A nanobody against a putative zinc protease domain

The target is the putative ATP-dependent zinc protease domain-containing protein from Candidatus Berkelbacteria.

Target sequence: MKKKKKIIGVIEKIVIAGCNGKKKKVLARIDTGAALTSIDETIARKIGYLETIKEFEKRLSICEKKILKMNRAERENCFSNTPGLKKYIKINSAHGFSFRPIVNISLNINNMDIESEATIIDRSHLKYPVIIGRKDLSGFLVNIISEKI

Starting nanobody, with both chains numbered straight through from the first residue shown: DVQLVESGGGLVQPGGSLRLSCAASGRTFSRDRMGWFRQAPGKEREFVVAIRRVGGTFDAVSLEGRFTISRDNAKNTVYLQINSLRPEDTAVYYCASGRSLFTVGGQKPSQYDYWGQGTLVTVSS

Structure prediction before any mutation:
Amino acid sequence: MKKKKKIIGVIEKIVIAGCNGKKKKVLARIDTGAALTSIDETIARKIGYLETIKEFEKRLSICEKKILKMNRAERENCFSNTPGLKKYIKINSAHGFSFRPIVNISLNINNMDIESEATIIDRSHLKYPVIIGRKDLSGFLVNIISEKI
Amino acid sequence: DVQLVESGGGLVQPGGSLRLSCAASGRTFSRDRMGWFRQAPGKEREFVVAIRRVGGTFDAVSLEGRFTISRDNAKNTVYLQINSLRPEDTAVYYCASGRSLFTVGGQKPSQYDYWGQGTLVTVSS
Repeated sequence: MKKKKKIIGVIEKIVIAGCNGKKKKVLARIDTGAALTSIDETIARKIGYLETIKEFEKRLSICEKKILKMNRAERENCFSNTPGLKKYIKINSAHGFSFRPIVNISLNINNMDIESEATIIDRSHLKYPVIIGRKDLSGFLVNIISEKI
Repeated sequence: DVQLVESGGGLVQPGGSLRLSCAASGRTFSRDRMGWFRQAPGKEREFVVAIRRVGGTFDAVSLEGRFTISRDNAKNTVYLQINSLRPEDTAVYYCASGRSLFTVGGQKPSQYDYWGQGTLVTVSS
């Protein structure tokens, strides 16, 4: 018997938590075009990743001159011992290369609890501080007409 | 919206010094990489120097360290100190800001979202 998927809109109020146990209610864009969930730096700090962000930035600045010539093992070494860091990804964008830290988070979306790995980025110029990517959407159908706000 | 306004340009003699200022408005100043570019007549816009939101700086090697960037977050202002001025430094100097969290680089104009109108520096005897 196939379990019925919950229906969500393109904007949802969600609950997000990180390693400090604090929960935050935020508006999120449901983004079927993104593989991974992404959270704004400010949200990540409030849920326990302040030191992760500071240390990742510091290590990136130390490695910056050589990081684009490094192999994967050498790049992993740049970020070793970064507290709270699960992994990172390299992104090529119009603004150049970036290296986004990935951290563990817990999500509650429409009363469904989801354990996720999310990138931390700067979304301060965007309307929604969080986007929910496809890897966190397997239990849902997205209604493209429905917006909660 | 970020608005950037440069000042401090003018006519100087070779060997002199000049300090340019860039007043920024908007909430992104403390999160942004700030950079200085220049454009001489008939040439492409050229990278001069940049400063990260956390204070690290990066300059064009060809400028031999004569250009120093600093920032004052209390005044929302970025400075460019130009020493040992040469005639080839004659250009319009532009202040720029761009999103920089976890990014590498900052030498290309495409990495900057907002630009000032520019301030002219003329070096002649």

Every structure and every change in binding described here was computed by a structure prediction model and scored at the interface; nothing was measured at the bench.

The first design carried F102K + T103A, two neighboring swaps in CDR3. With them, the predicted association of this binder with the target seemed to deteriorate badly, so the working design stayed the starting one. There, the binder's Phe102 lay against the target's Ile53, Phe56, Glu57, Pro101 and Ile120, and Thr103 touched the target's Ser98. The model could not place the new residues reliably, so their contacts cannot be read. A likely reason is that a charged lysine suits such a largely greasy pocket poorly.

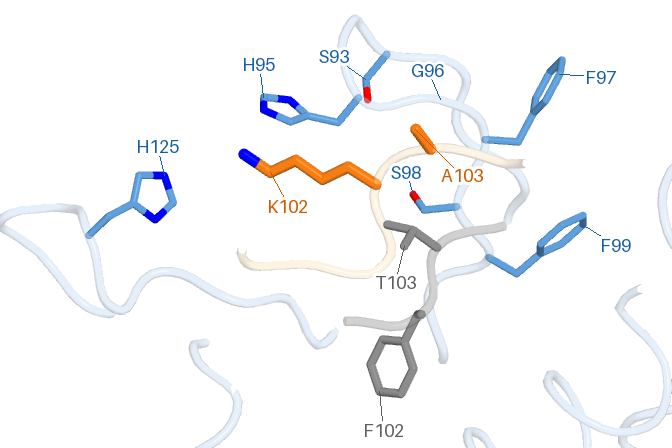
Close-up of F102K + T103A laid onto the earlier pose, old side chains gray, new ones orange, and target residues blue, including Phe97, Ser98 and Phe99. The close-ups each come from a single predicted structure, whose polar contacts are dashed; the description keeps to bonds found in a majority of the models.

The second design carried L101V + Q111P, also in CDR3. The model said this pair weakened the interface with the target severely, and it was dropped. In the working design, the binder's Leu101 rested on the target's Glu41, Ile121 and Asp122, while the side chain of Gln111 hydrogen-bonded to the backbone of the target's His95. Again the new residues had no reliable placement. Proline cannot make glutamine's side-chain hydrogen bond, which may be part of the loss.

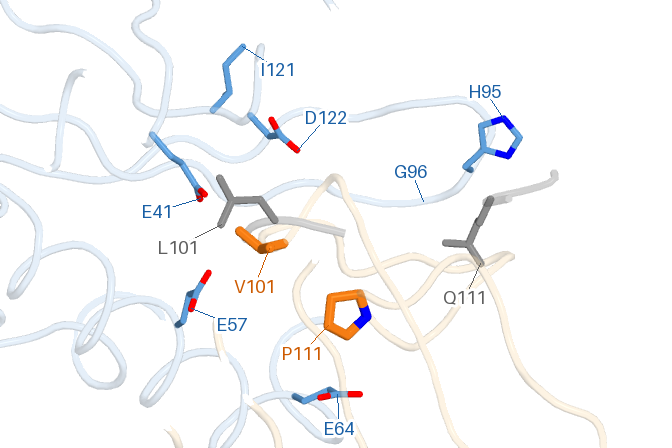
Close-up of L101V + Q111P, with target residues including Glu41, His95, Ile121 and Asp122.

Next came R99A + G105L, both in CDR3. The model flagged the pair as probably indistinguishable from the working design, which was kept. The binder's Arg99 had hydrogen-bonded to the target's His95 and His125; Ala99 made no lasting contact. Leu105 kept the backbone hydrogen bond that Gly105 made to the target's Glu64, and its side chain also touched that residue. Elsewhere, the binder's Arg31 lost salt bridges to Asp40 and Glu41, while its Arg33 gained one to Glu64. These gains may have offset the losses.

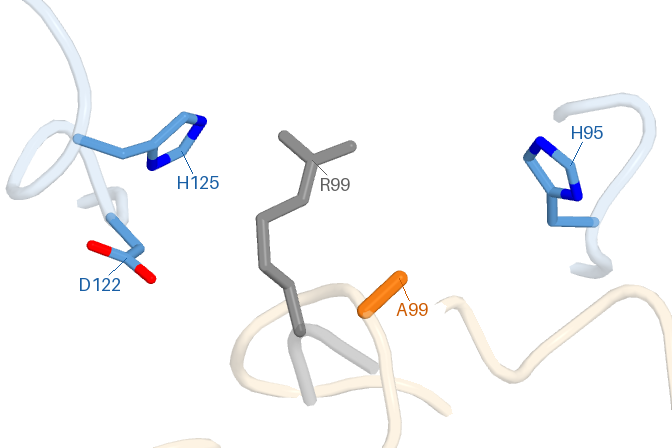
Close-up of R99A, with the target's His95, Asp122 and His125.

The fourth design carried V54I in CDR2 and K108N in CDR3. Introducing V54I + K108N was predicted to raise binding to the target, and both swaps entered the working design. Val54 had only brushed the target's Glu57; Ile54 sat against Glu57 and Lys58. Lys108 had no steady partner, whereas Asn108 settled against the target's His95. The binder's Arg31 lost its salt bridges to Asp40 and Asp122 along the way. Isoleucine's slightly larger side chain may help it reach the target, but the two swaps were never separated.

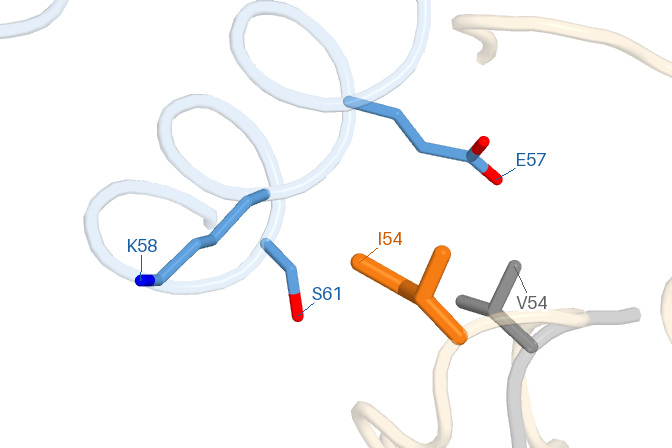
Close-up of V54I, with the target's Glu57, Lys58 and Ser61.

T103I + S110M, both in CDR3: a better binder, by prediction, and the pair was carried forward. Thr103 had sat loosely near the target's Glu64, Phe97 and Ser98; Ile103 pressed on His95 and Ser98. Ser110 gave up a hydrogen bond to His95, and Met110 lay against the target's Ala94 instead. Both new side chains are larger and greasier, which may have filled space better. Which of them mattered more is unknown.

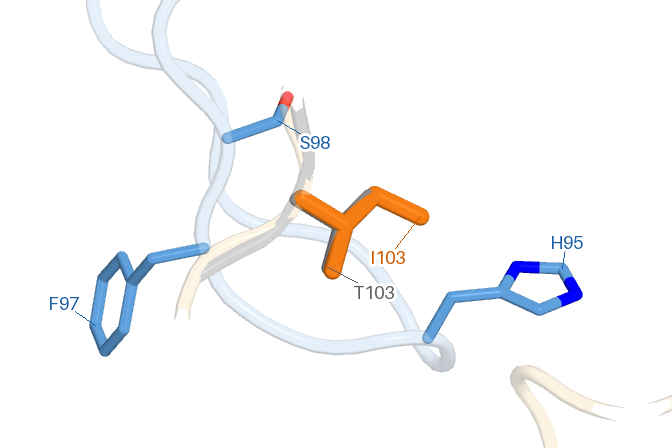
Close-up of T103I, with the target's His95, Phe97 and Ser98.

The sixth design carried I103P + D113G, again in CDR3. With this pair, the predicted association of the binder with the target seemed to hold, and the working design was unchanged. Pro103 lost the firmer contacts that Ile103 had made with the target's His95 and Ser98. Position 113 had no steady target contact before or after. The binder's Arg31 regained salt bridges to Asp40 and Asp122, which may have made up for the weaker fit at 103.

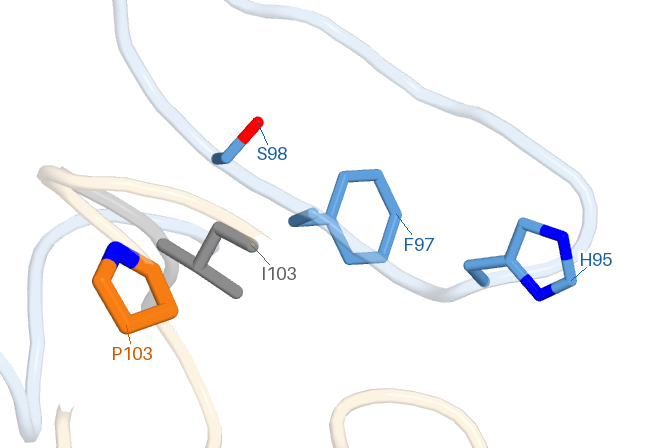
Close-up of I103P, with the target's His95, Phe97 and Ser98.

Then came R31L in CDR1 with D59T in CDR2. The model said R31L + D59T weakened the interface with the target greatly, and neither was kept. Arg31 then sat close to the target's like-charged Arg45, and Leu31 came only loosely near Glu41. Asp59 had formed a salt bridge with the target's Lys65, and Thr59 made no steady contact. The loss of that charge pair is a plausible cause, though the binder's Asn108 also lost its hydrogen bonds to the target's Ala94 and His95.

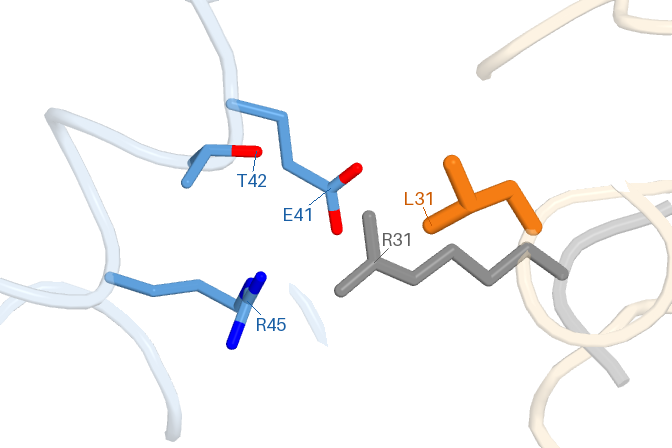
Close-up of R31L, with the target's Glu41, Thr42 and Arg45.

D113N, in CDR3, was tried alone. It was flagged as probably indistinguishable from the working design in predicted binding, and the working design stayed put. Neither Asp113 nor Asn113 had a steady target contact, so removing the charge probably had little to disturb. The one listed change was elsewhere, where the binder's Arg52 lost its contact with the target's Ser61.

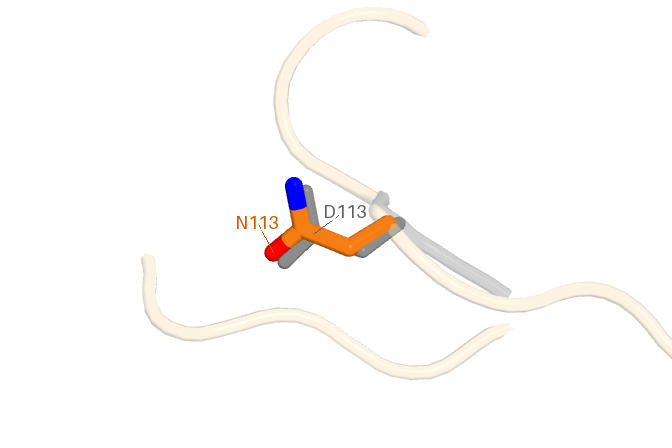
Close-up of D113N, where no target residue is close enough to be drawn.

R52N, in CDR2, was also a lone swap. Introducing it was predicted to raise binding to the target, and it joined the working design. Arg52 had formed a salt bridge with the target's Glu64 and lain against Leu60 and Ser61. Asn52 gave all that up for a hydrogen bond to Ser61. On paper this looks like a loss, but the binder's Arg33 also pairs with Glu64 in the new design, so a second arginine there may have been unnecessary. Arg31 regained its salt bridge to the target's Asp122.

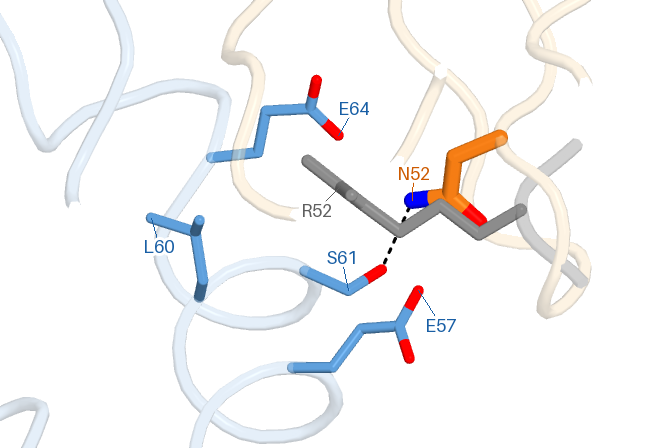
Close-up of R52N, with the target's Glu57, Leu60, Ser61 and Glu64.

R33N + T57N, in CDR1 and CDR2: a worse binder, by prediction, and the working design stood. Arg33 had held a salt bridge to the target's Glu64, and Asn33 held nothing steady. Residue 57 stayed only loosely near the target's Lys65 in both versions. The lost charge pair is the likelier cause, though the swaps were not tested apart.

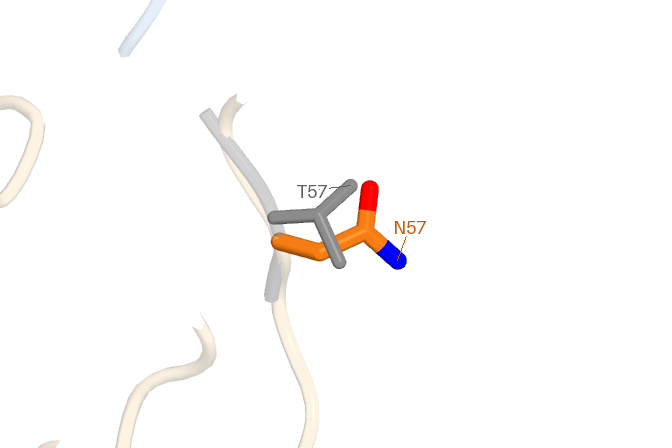
Close-up of T57N, where no target residue is close enough to be drawn.

The next design carried G56T in CDR2 and F102L in CDR3. With G56T + F102L, the predicted association with the target seemed to deteriorate sharply, and the pair was set aside. Thr56 gained a contact with the target's Lys65. Leu102 kept the backbone hydrogen bond to the target's Phe99, but of Phe102's side-chain contacts only the one with Phe56 remained. Leucine is smaller and not aromatic, so it may fill this pocket less well.

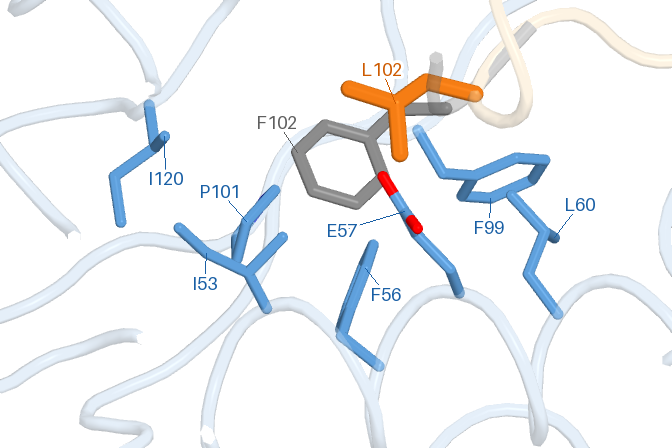
Close-up of F102L, with target residues including Ile53, Phe56, Glu57, Pro101 and Ile120.

N52Y + F102W put larger aromatic residues in CDR2 and CDR3. The model said the pair weakened the interface with the target heavily, and the working design was kept. Contacts were not scarce: Tyr52 touched the target's Glu57, Leu60 and Ser61 and hydrogen-bonded to Glu64, while Trp102 touched Phe56, Glu57, Leu60, Pro101 and Ile120. The contacts alone do not explain the drop; crowding by two bulkier side chains is one possibility.

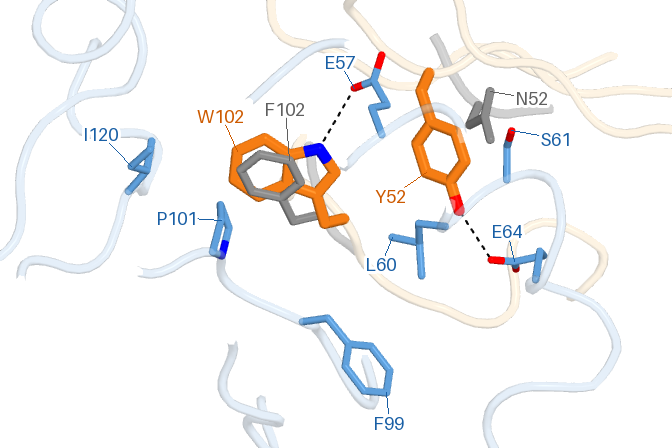
Close-up of N52Y + F102W, with target residues including Glu57, Leu60, Ser61 and Glu64.

R99H + F102I, both in CDR3, was flagged as probably much looser than the working design in predicted binding, and it was not adopted. Arg99 had hydrogen-bonded to the target's His125, and Phe102 had filled its usual pocket. The model gave neither new residue a reliable position. Isoleucine, like leucine, lacks the aromatic ring, which may matter here.

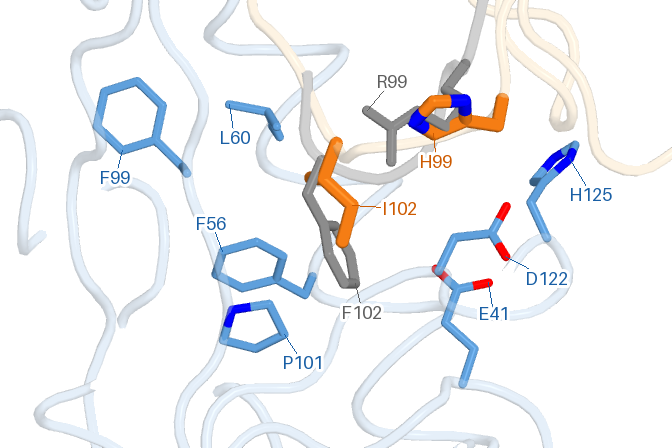
Close-up of R99H + F102I, with target residues including Phe56, Phe99, Pro101 and His125.

The following design carried I103S + G105K in CDR3. Introducing this pair was predicted to lower binding to the target by a wide margin, and the working design did not change. Ser103 stayed loosely near the same target residues as Ile103, among them Phe97 and Ser98. Lys105 kept the backbone hydrogen bond to the target's Glu64, but its side chain lay against the target's Lys65. Two positive charges side by side may be unfavorable.

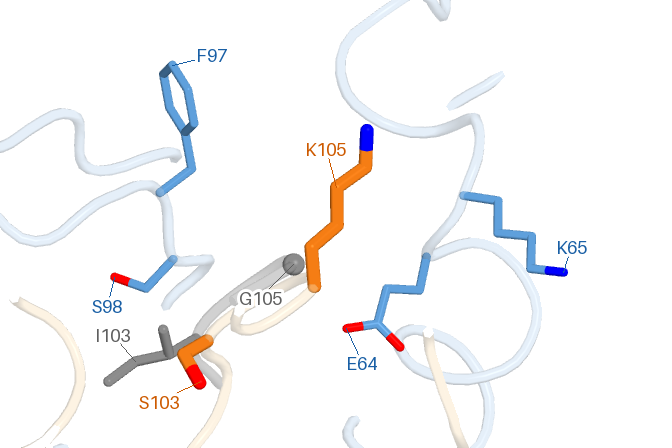
Close-up of I103S + G105K, with the target's Glu64, Lys65, Phe97 and Ser98.

L101D + F102W, both in CDR3: a far worse binder, by prediction, and the pair was discarded. Leu101 had touched the target's Glu41, Ile121 and Asp122; Asp101 kept only Ile121. Trp102 again made many contacts, including Ile53, Glu57 and Pro101. An acidic residue facing the target's Glu41 and Asp122 may well be repelled.

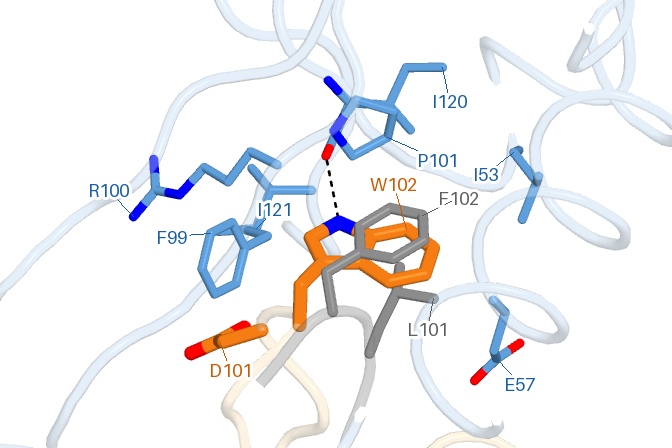
Close-up of L101D + F102W, with target residues including Glu57, Pro101, Ile120 and Ile121.

R53F + F58Y changed two positions in CDR2. With them, the predicted association with the target seemed to deteriorate strongly, and the working design was retained. Arg53 had formed salt bridges with the target's Glu41 and Glu57; Phe53 lay against Ile53, Lys54 and Glu57 instead. Tyr58 kept Phe58's contacts with the target's Glu64 and Lys65. Losing the positive charge at 53 is the more visible change.

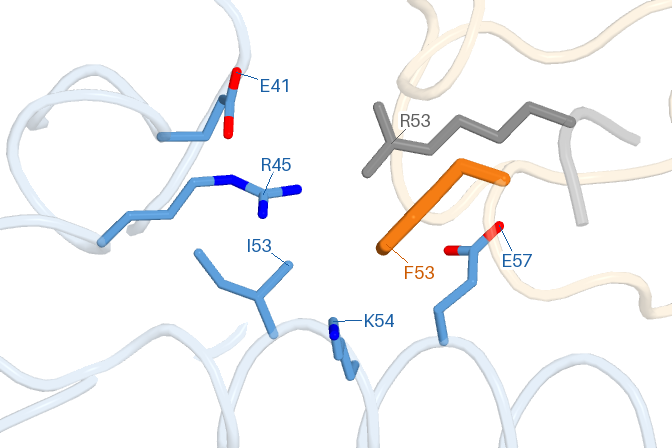
Close-up of R53F, with the target's Glu41, Arg45, Ile53, Lys54 and Glu57.

The last design carried R33Y in CDR1 and F58W in CDR2. The model said R33Y + F58W weakened the interface with the target markedly, and neither was kept. Tyr33 lost Arg33's salt bridge to the target's Glu64, as Asn33 had. Trp58 still touched the target's Glu64 and Lys65. The missing charge pair may explain much of the drop, but the larger Trp58 cannot be ruled out.

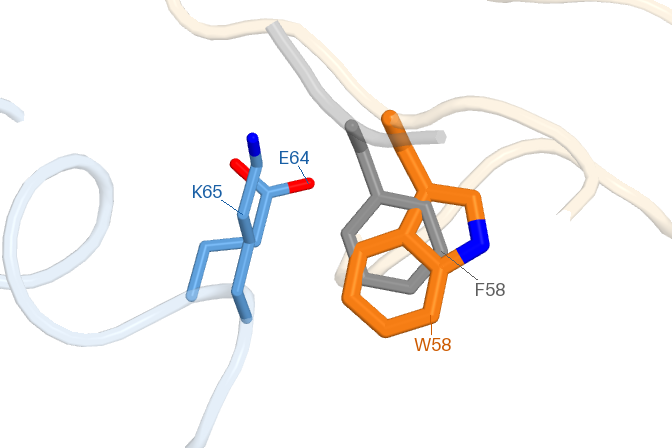
Close-up of F58W, with the target's Glu64 and Lys65.

The best design overall was therefore the one reached with R52N, which also carries V54I, K108N, T103I and S110M. Its predicted binding was far better than that of the starting nanobody.

Final sequence: DVQLVESGGGLVQPGGSLRLSCAASGRTFSRDRMGWFRQAPGKEREFVVAINRIGGTFDAVSLEGRFTISRDNAKNTVYLQINSLRPEDTAVYYCASGRSLFIVGGQNPMQYDYWGQGTLVTVSS

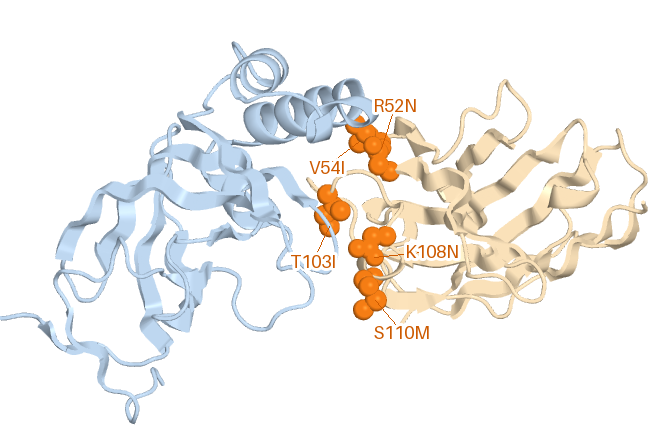
The whole final complex, target pale blue and binder pale orange, with the side chains that differ from the start as orange spheres.

What does this target want from a binder? The predictions favor a phenylalanine at 102, set among the target's Ile53, Phe56, Pro101 and Ile120. Lysine, leucine, isoleucine and tryptophan all accompanied large predicted losses there, though always beside a second swap. Leucine at 101 looks similarly valuable: valine and aspartate both came with large losses, again in pairs.

Around that core the target is acidic, and the predictions favor arginine at 31, 33 and 53, facing Glu41, Glu57, Glu64 and Asp122. More positive charge is not always better, since asparagine beat arginine at 52, the clearest single-swap result here. Near the target's Lys65, Asp59 may help, and a lysine at 105 is best avoided.

At the edges, isoleucine at 54 and 103 came with predicted gains, each alongside a partner swap. Proline at 103 held, so that site is not strict, but serine there came with a large loss beside G105K. Phenylalanine at 58 is the safe choice, as neither tyrosine nor tryptophan was tested alone. Position 113 appears free to vary, and Arg99 remains unsettled: alanine was tolerated alongside G105L, while histidine was seen only beside a damaging change at 102.